Nanobody mutants against a bacterial ABM domain-containing protein

The target is a bacterial ABM domain-containing protein: MVCILATLKVKKGKEELFEKIFVELSKNVREIEKGNIFYQISKDREIENTYIVMEQYIDQESVDAHGKSDHFRAAGAKLAECLDGAPVIKRLDSIS

The starting nanobody, numbered sequentially along its chain, is: QVQLVETGGGLVQPGGSLRLSCTASGFTDDYHNMHWVRQAPGKGLEWLSSILWYGGLISYADSVKGRFTISRDNAKNTLYLQMNSLQPDDTAVYFCARERDGGGGTILYYWGQGTQVTVSS

Folding the sequences together gives this model.
Amino acid sequence: MVCILATLKVKKGKEELFEKIFVELSKNVREIEKGNIFYQISKDREIENTYIVMEQYIDQESVDAHGKSDHFRAAGAKLAECLDGAPVIKRLDSIS
Amino acid sequence: QVQLVETGGGLVQPGGSLRLSCTASGFTDDYHNMHWVRQAPGKGLEWLSSILWYGGLISYADSVKGRFTISRDNAKNTLYLQMNSLQPDDTAVYFCARERDGGGGTILYYWGQGTQVTVSS
Repeated sequence: MVCILATLKVKKGKEELFEKIFVELSKNVREIEKGNIFYQISKDREIENTYIVMEQYIDQESVDAHGKSDHFRAAGAKLAECLDGAPVIKRLDSIS
Repeated sequence: QVQLVETGGGLVQPGGSLRLSCTASGFTDDYHNMHWVRQAPGKGLEWLSSILWYGGLISYADSVKGRFTISRDNAKNTLYLQMNSLQPDDTAVYFCARERDGGGGTILYYWGQGTQVTVSS
């Protein structure tokens, strides 16, 4: 299995808009993507304007399908005004 | 052999437009960011924009937001930067860059040679 940990910085004052768009995206990922096991956005308790997305997929093909999806691309276009810098992406192989 | 090659730079008048291309070879297309970065004469590197894989998550530096547009054509393995309303202070060498797989953090490991953009009347 493949895991992804994404750290997203959000511009001050854009938090509500970001959360609305990303919650909708998360619903679409869980409903549409058969290879997605887990998809959770969470807000950092200590670092302002910082969100972590925890993702798990059955294989690399499923990760590729997520990236190609219309719902991910559509959300990404809307999120551009909210993001403060590039996402930090960590890719992980599951041990268990 | 991993390579990034930028094209499309040149001389343009103030208010003009250019489209830069960056062709990538030797990579597997996977879950990573691609970036545009520039270096003006006598200055440090300035990050401009990123696009996550297949055109997902996009971000811009405030200095170029609304004027520059990043995009990808993954069938051609090519990254684009559309630059509009160019001004003399946009004069720089423009680089495309890619993160290395498995890294935590923003580590731009793969770089092109750069393409010169000059905005002058």

All structures and binding outcomes here are computed predictions, not assay results.

Q: Binder D101, in CDR3, forms a salt bridge with target R91, and binder G104 grazes target V88 and K90. With D101->L and G104->E, would the binder hold on more firmly?

A: No, far less firmly in the prediction, which yields no reliable pose. Losing the salt bridge may contribute. The starting design remains the parent sequence.

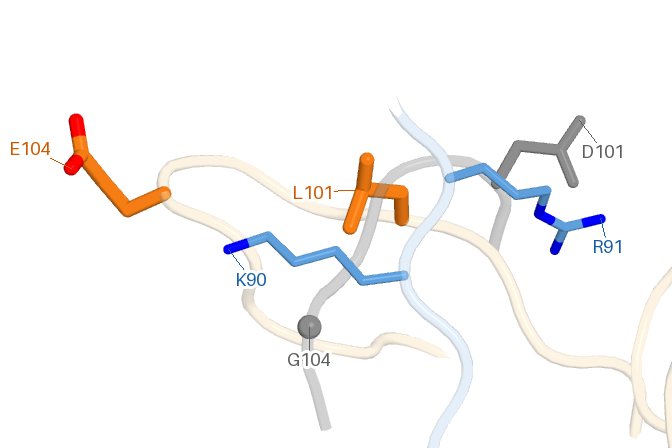
D101->L and G104->E on the earlier pose near target K90 and R91, with old side chains gray, new ones orange and target residues blue. The close-ups each come from a single predicted structure, whose polar contacts are dashed; only those that persist from model to model count as bonds in the text.

Q: Binder W53, in CDR2, rests against target V63, D64 and G67, while binder H32 and T106 brush target R91 and V88, respectively. Is binding lost with H32->A, W53->S and T106->S?

A: No, predicted binding rises greatly, and this mutant becomes the parent sequence. S53 grazes target G67, A32 still brushes target R91, and S106 has no lasting contact. Serine may fit beside the helix better than bulky tryptophan, though no change is isolated.

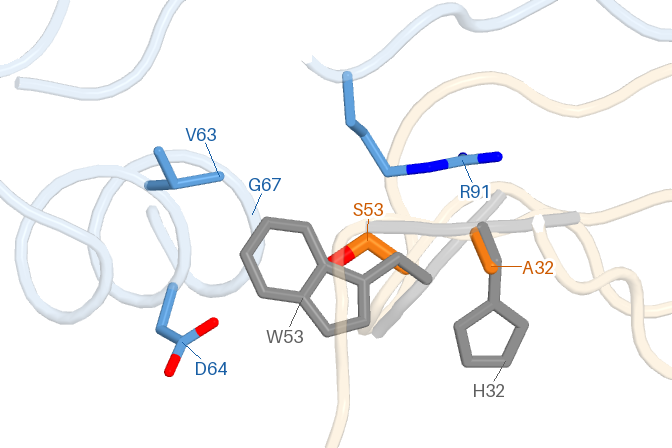
W53->S and H32->A near target V63, D64, G67 and R91.

Q: Binder S53 and G55 both skim target G67, and G55 also skims target R73. Could you tell me whether S53->Y with G55->E improves affinity?

A: No, predicted affinity drops sharply, and the pose is uncertain. Larger side chains may crowd the target helix.

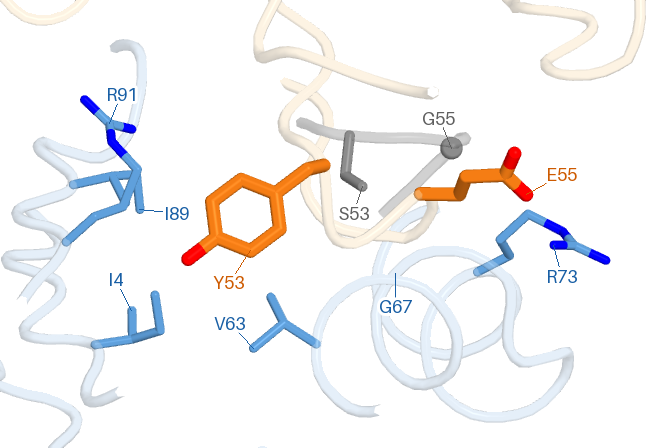
S53->Y and G55->E on the earlier pose near target V63, G67 and R73.

Q: Binder Y54 lies against target G67 and K68, and binder G56 grazes target F72, R73 and G76. Do Y54->D and G56->S strengthen or weaken the complex?

A: They greatly weaken the modelled complex, leaving no dependable pose. Aspartate lacks the ring's packing surface, and serine may not fit where glycine does.

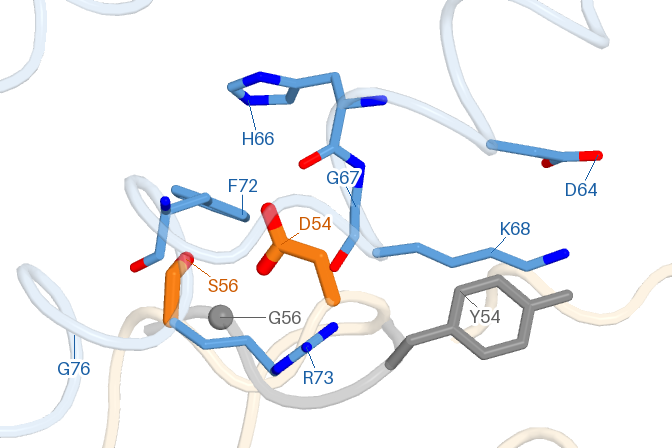
Y54->D and G56->S on the earlier pose near target G67, K68 and G76.

Q: Binder D30 lightly touches target R91, and binder Y54 covers target G67 and K68. Would D30->E with Y54->E give a firmer hold?

A: No, the predicted hold is less firm. E30 forms a salt bridge with target K68, and E54 makes a backbone hydrogen bond with target R73. These polar gains may not repay the lost aromatic packing.

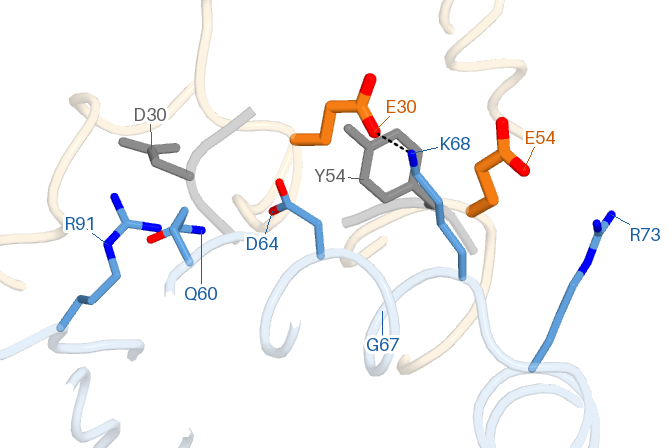
D30->E and Y54->E near target G67, K68, R73 and R91.

Q: Binder L52 nestles against target F72 and I89, while binder A32 and D101 graze target R91. Is binding lost with A32->L, L52->F and D101->G?

A: Yes, predicted binding declines steeply. F52 additionally reaches target P87, but L32 and G101 make no stable contact, and binder Y31 loses its backbone hydrogen bond with target R91. The added bulk may displace neighboring contacts.

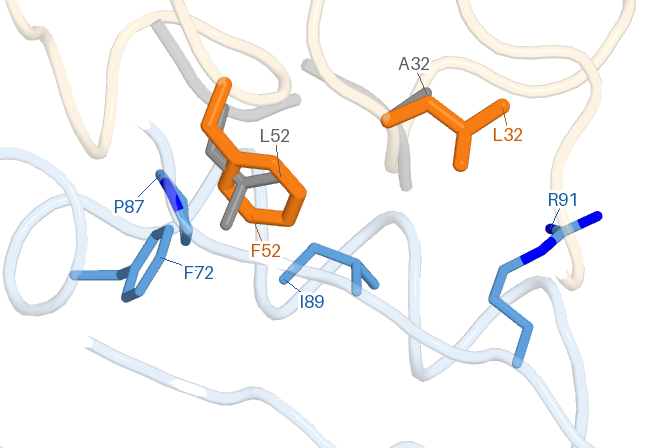
L52->F and A32->L near target F72, P87, I89 and R91.

Q: Binder G55 and G56 skim the target around R73, and binder D101 brushes target R91. Can you say whether G55->E, G56->F and D101->Y improve affinity?

A: No, computed affinity drops greatly, with no trustworthy placement. CDR2 may need its glycines to turn so close to the helix.

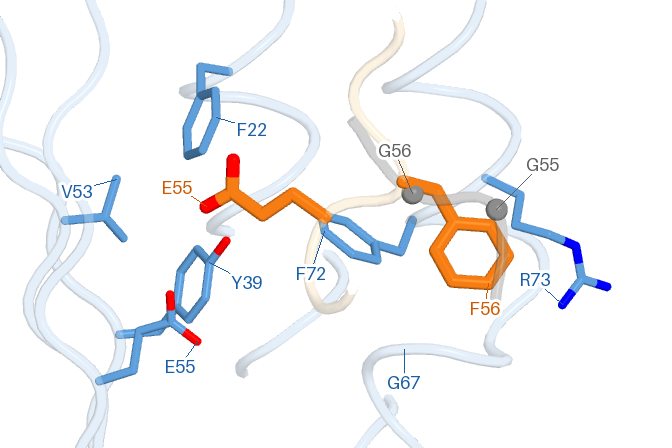
G55->E and G56->F on the earlier pose near target F22, G67, F72 and R73.

Q: Binder S53 only just reaches target G67. Does S53->E strengthen or weaken the complex?

A: It weakens the predicted complex severely. E53 gains a salt bridge with target R91, but binder Y31 loses its packing against target I4, V63 and H66. The new charge pair apparently costs more in packing than it returns.

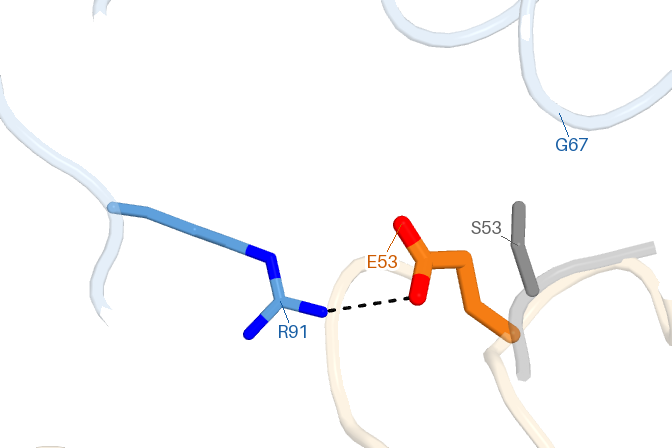
S53->E near target G67 and R91.

Q: Binder N33, in CDR1, hydrogen-bonds to the backbone of target P87. With N33->Y, would the binder grip more firmly?

A: No, it is predicted to grip far less firmly, without a settled pose. The ring probably cannot fit there and reproduce the amide's hydrogen bond.

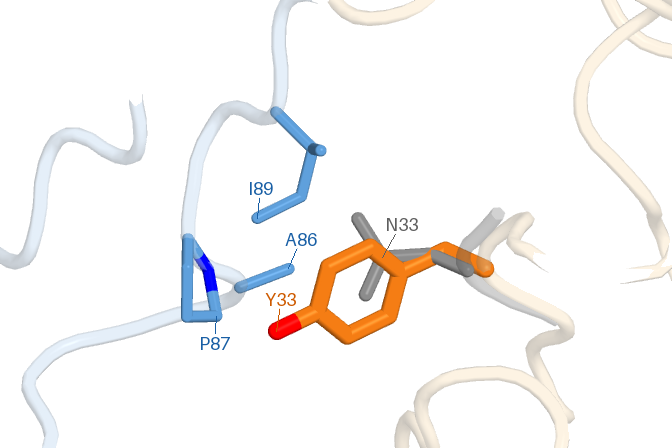
N33->Y near target A86, P87 and I89.

Q: Binder D29 grazes target Q60 and D64, binder L52 meets target F72 and I89, and binder Y54 meets target G67 and K68. Is binding lost with D29->Y, L52->I and Y54->E?

A: Yes, modelled binding declines heavily, and no reliable contacts emerge. Altering both packing residues may undermine CDR2.

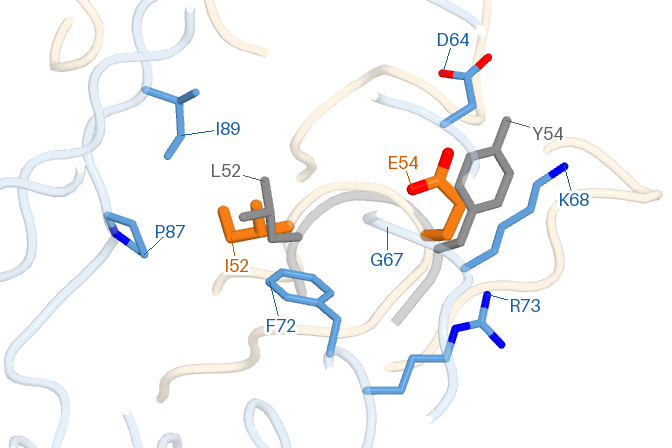
Y54->E and L52->I near target G67, K68, F72 and I89.

Q: Binder D29 and Y54 sit as before, along the helix from target Q60 to K68, while binder R100 has no regular partner. Could you tell me whether D29->N, Y54->Q and R100->Y improve affinity?

A: No, expected affinity drops sharply, and the binder's placement is doubtful. Losing the Y54 ring is one possible cause.

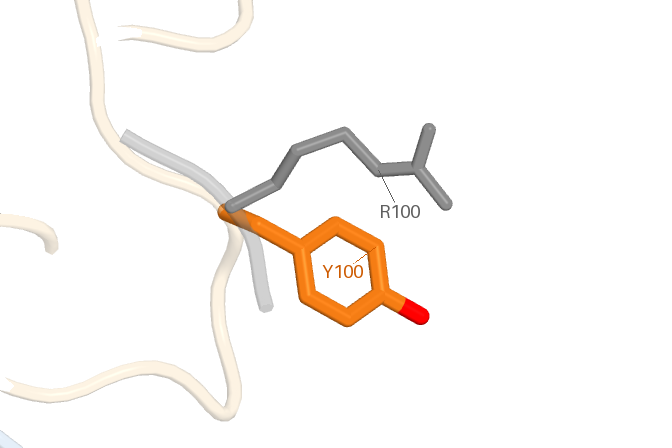
R100->Y on the earlier pose, with no target residue close enough to draw.

Q: Binder Y31 sits among target I4, V63, H66, F72 and I89, with a hydrogen bond to H66 and a backbone one to target R91. Binder S53 grazes target G67. Do Y31->F and S53->I strengthen or weaken the complex?

A: They greatly weaken the computed complex, leaving its pose unresolved. Phenylalanine lacks the hydroxyl that likely bonds to target H66, and branched isoleucine may crowd the helix.

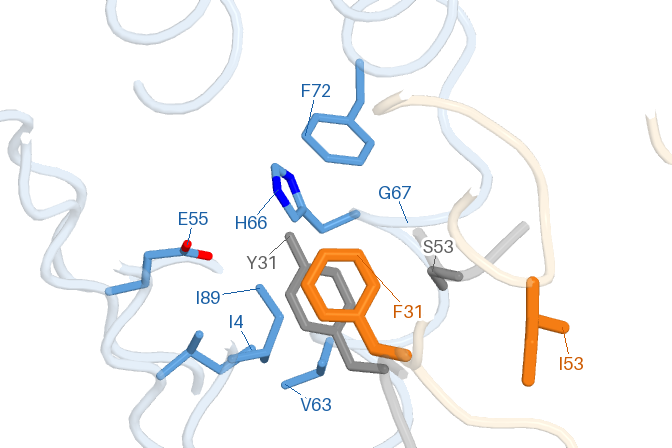
Y31->F and S53->I near target I4, V63, H66 and G67.

Q: Binder N33 bonds to the target loop at the P87 backbone. Would N33->Q make the binder hold more firmly?

A: Yes, the predicted hold is firmer, and this mutant becomes the parent sequence. Q33 keeps the hydrogen bond. Binder D29 gains a salt bridge with target R91, and binder D30 and W47 settle against target K68 and A86, respectively, although some other packing is lost. The longer amide may let the binder seat better.

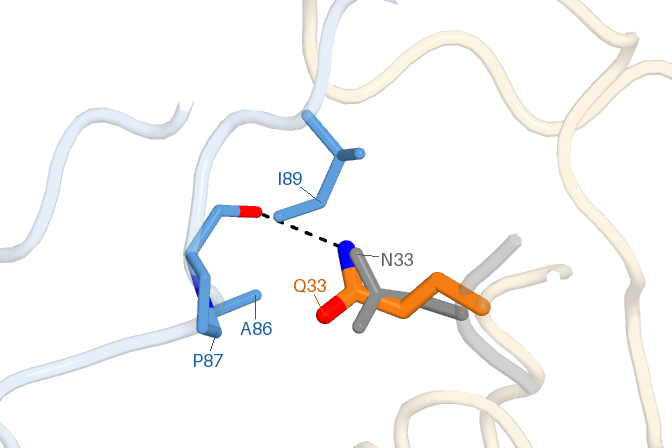
N33->Q near target A86, P87 and I89.

Q: Binder A32 now has no steady partner, and binder G105 brushes target V88 and I89. Is binding lost with A32->Q and G105->D?

A: No, predicted binding is gained, and both changes enter the parent sequence. Q32 and D105 only graze target R91 and V88, respectively, but binder G102 and G104 now pair backbone to backbone with target R91 and I89. The benefit may be indirect, aligning CDR3 along the target strand.

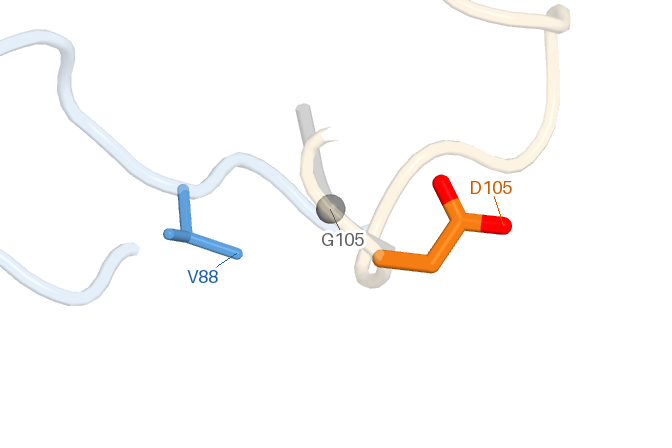
G105->D near target V88.

Q: Binder Y31 lies among target I4, V63, H66, G67 and F72, and binder L52 meets target F72 and I89. Can you say whether Y31->F with L52->M improves affinity?

A: No, predicted affinity drops greatly. F31 loses steady contact, and M52 keeps only target I89. The tyrosine hydroxyl may help seat the ring, though methionine could share the blame.

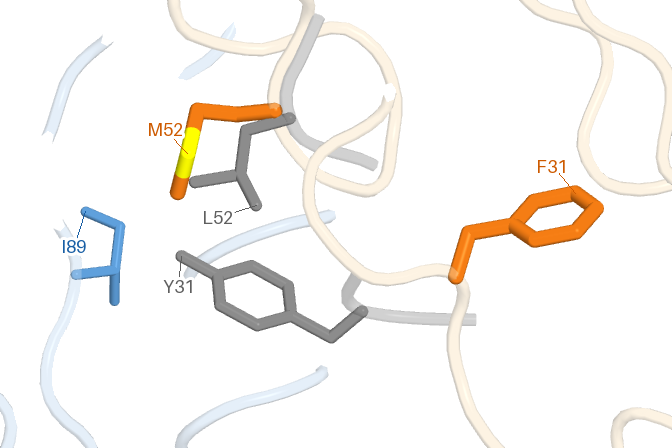
Y31->F and L52->M near target I89, with the old binder laid onto the new pose.

Q: Binder S53 now rests on target G67 and hydrogen-bonds to its backbone, binder G104 pairs with target I89, and binder S106 grazes target V88. Do S53->M, G104->S and S106->D strengthen or weaken the complex?

A: They weaken the modelled complex severely. All three stay near their partners, but M53 and S104 lack the old hydrogen bonds, which plausibly explains the decline.

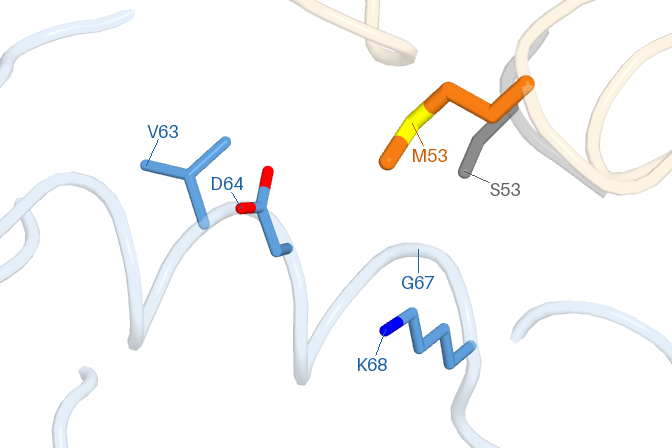
S53->M near target V63, D64, G67 and K68.

Q: Binder S53 bonds to target G67, and binder L57 leans on target L83 and P87. Would S53->P with L57->F give a firmer hold?

A: No, the predicted hold is far weaker. F57 reaches target F22, F72, G76, L79 and L83, but P53 merely brushes target R91. The extra hydrophobic contact seemingly cannot offset a lost hydrogen bond or a reshaped loop.

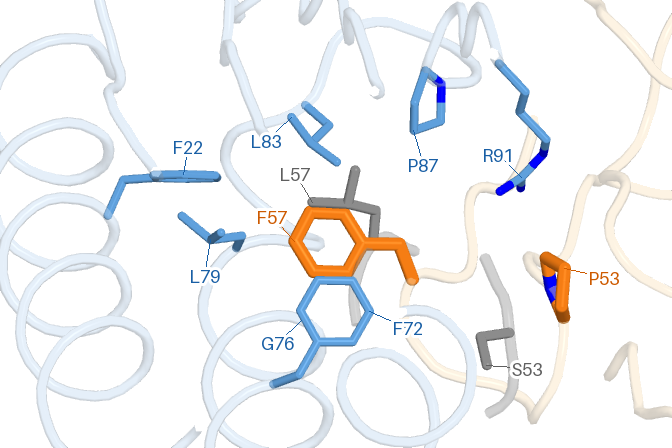
L57->F and S53->P near target F22, F72, L79, L83 and R91.

Q: Binder Y54 now lies against target K68 and R73, and binder G56 pairs backbone to backbone with target G76. Is binding lost with Y54->D and G56->S in this parent sequence?

A: Yes, computed binding again declines steeply, without a credible pose. The ring's packing, the glycine's close approach, or both probably still matter.

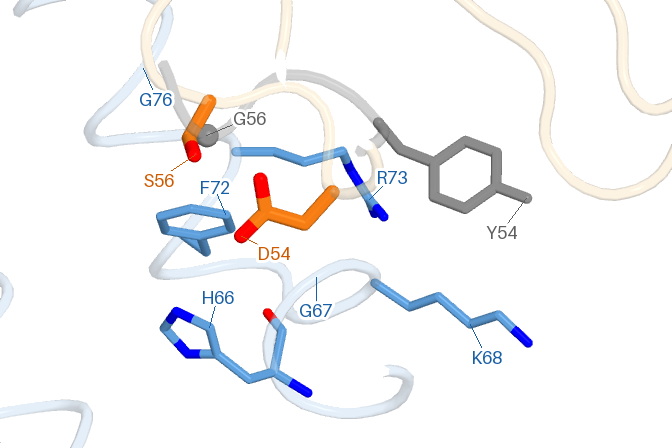
G56->S and Y54->D on the earlier pose near target K68, R73 and G76.

Q: Binder H35 grazes target A86, binder L52 meets target F72 and I89, and binder G56 bonds to target G76. Could you tell me whether H35->W, L52->V and G56->Y improve affinity?

A: No, predicted affinity drops sharply, and the pose is unreliable. Valine may fall short of leucine's partners, while the large rings may clash.

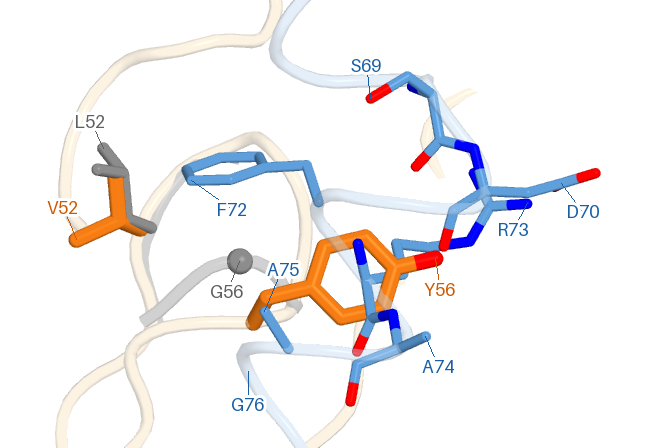
G56->Y and L52->V on the earlier pose near target F72, R73 and G76.

The best design, predicted to bind far better than the start, carries H32->Q, N33->Q, W53->S, G105->D and T106->S: QVQLVETGGGLVQPGGSLRLSCTASGFTDDYQQMHWVRQAPGKGLEWLSSILSYGGLISYADSVKGRFTISRDNAKNTLYLQMNSLQPDDTAVYFCARERDGGGDSILYYWGQGTQVTVSS

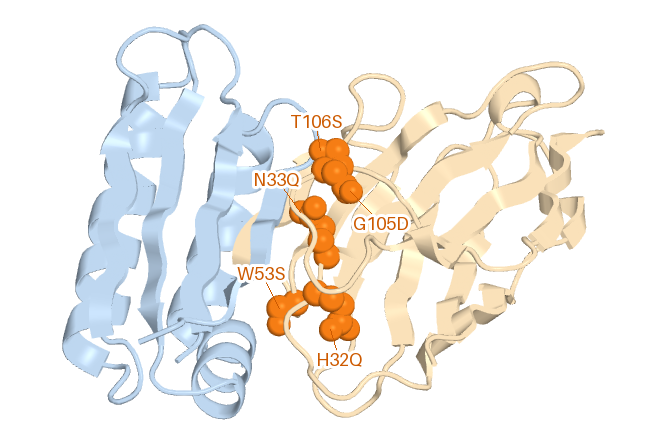
The final complex, with the target pale blue, the binder pale orange and side chains that differ from the start as orange spheres.

The predictions favor a binder with tyrosine at 31 against target I4, V63, H66 and F72, leucine at 52 against target F72 and I89, and tyrosine at 54 beside target K68 and R73. They also favor hydrogen bonds to the target's backbone: glutamine at 33 to target P87, a small serine at 53 to target G67, glycine at 56 to target G76, and glycines at 102 and 104 to target R91 and I89. Most of these preferences rest on combined changes, and only positions 33 and 53 are tested alone.

The predictions disfavor bulk at binder positions 53, 55 and 56, tyrosine at 33, and new salt bridges that come at the expense of aromatic packing.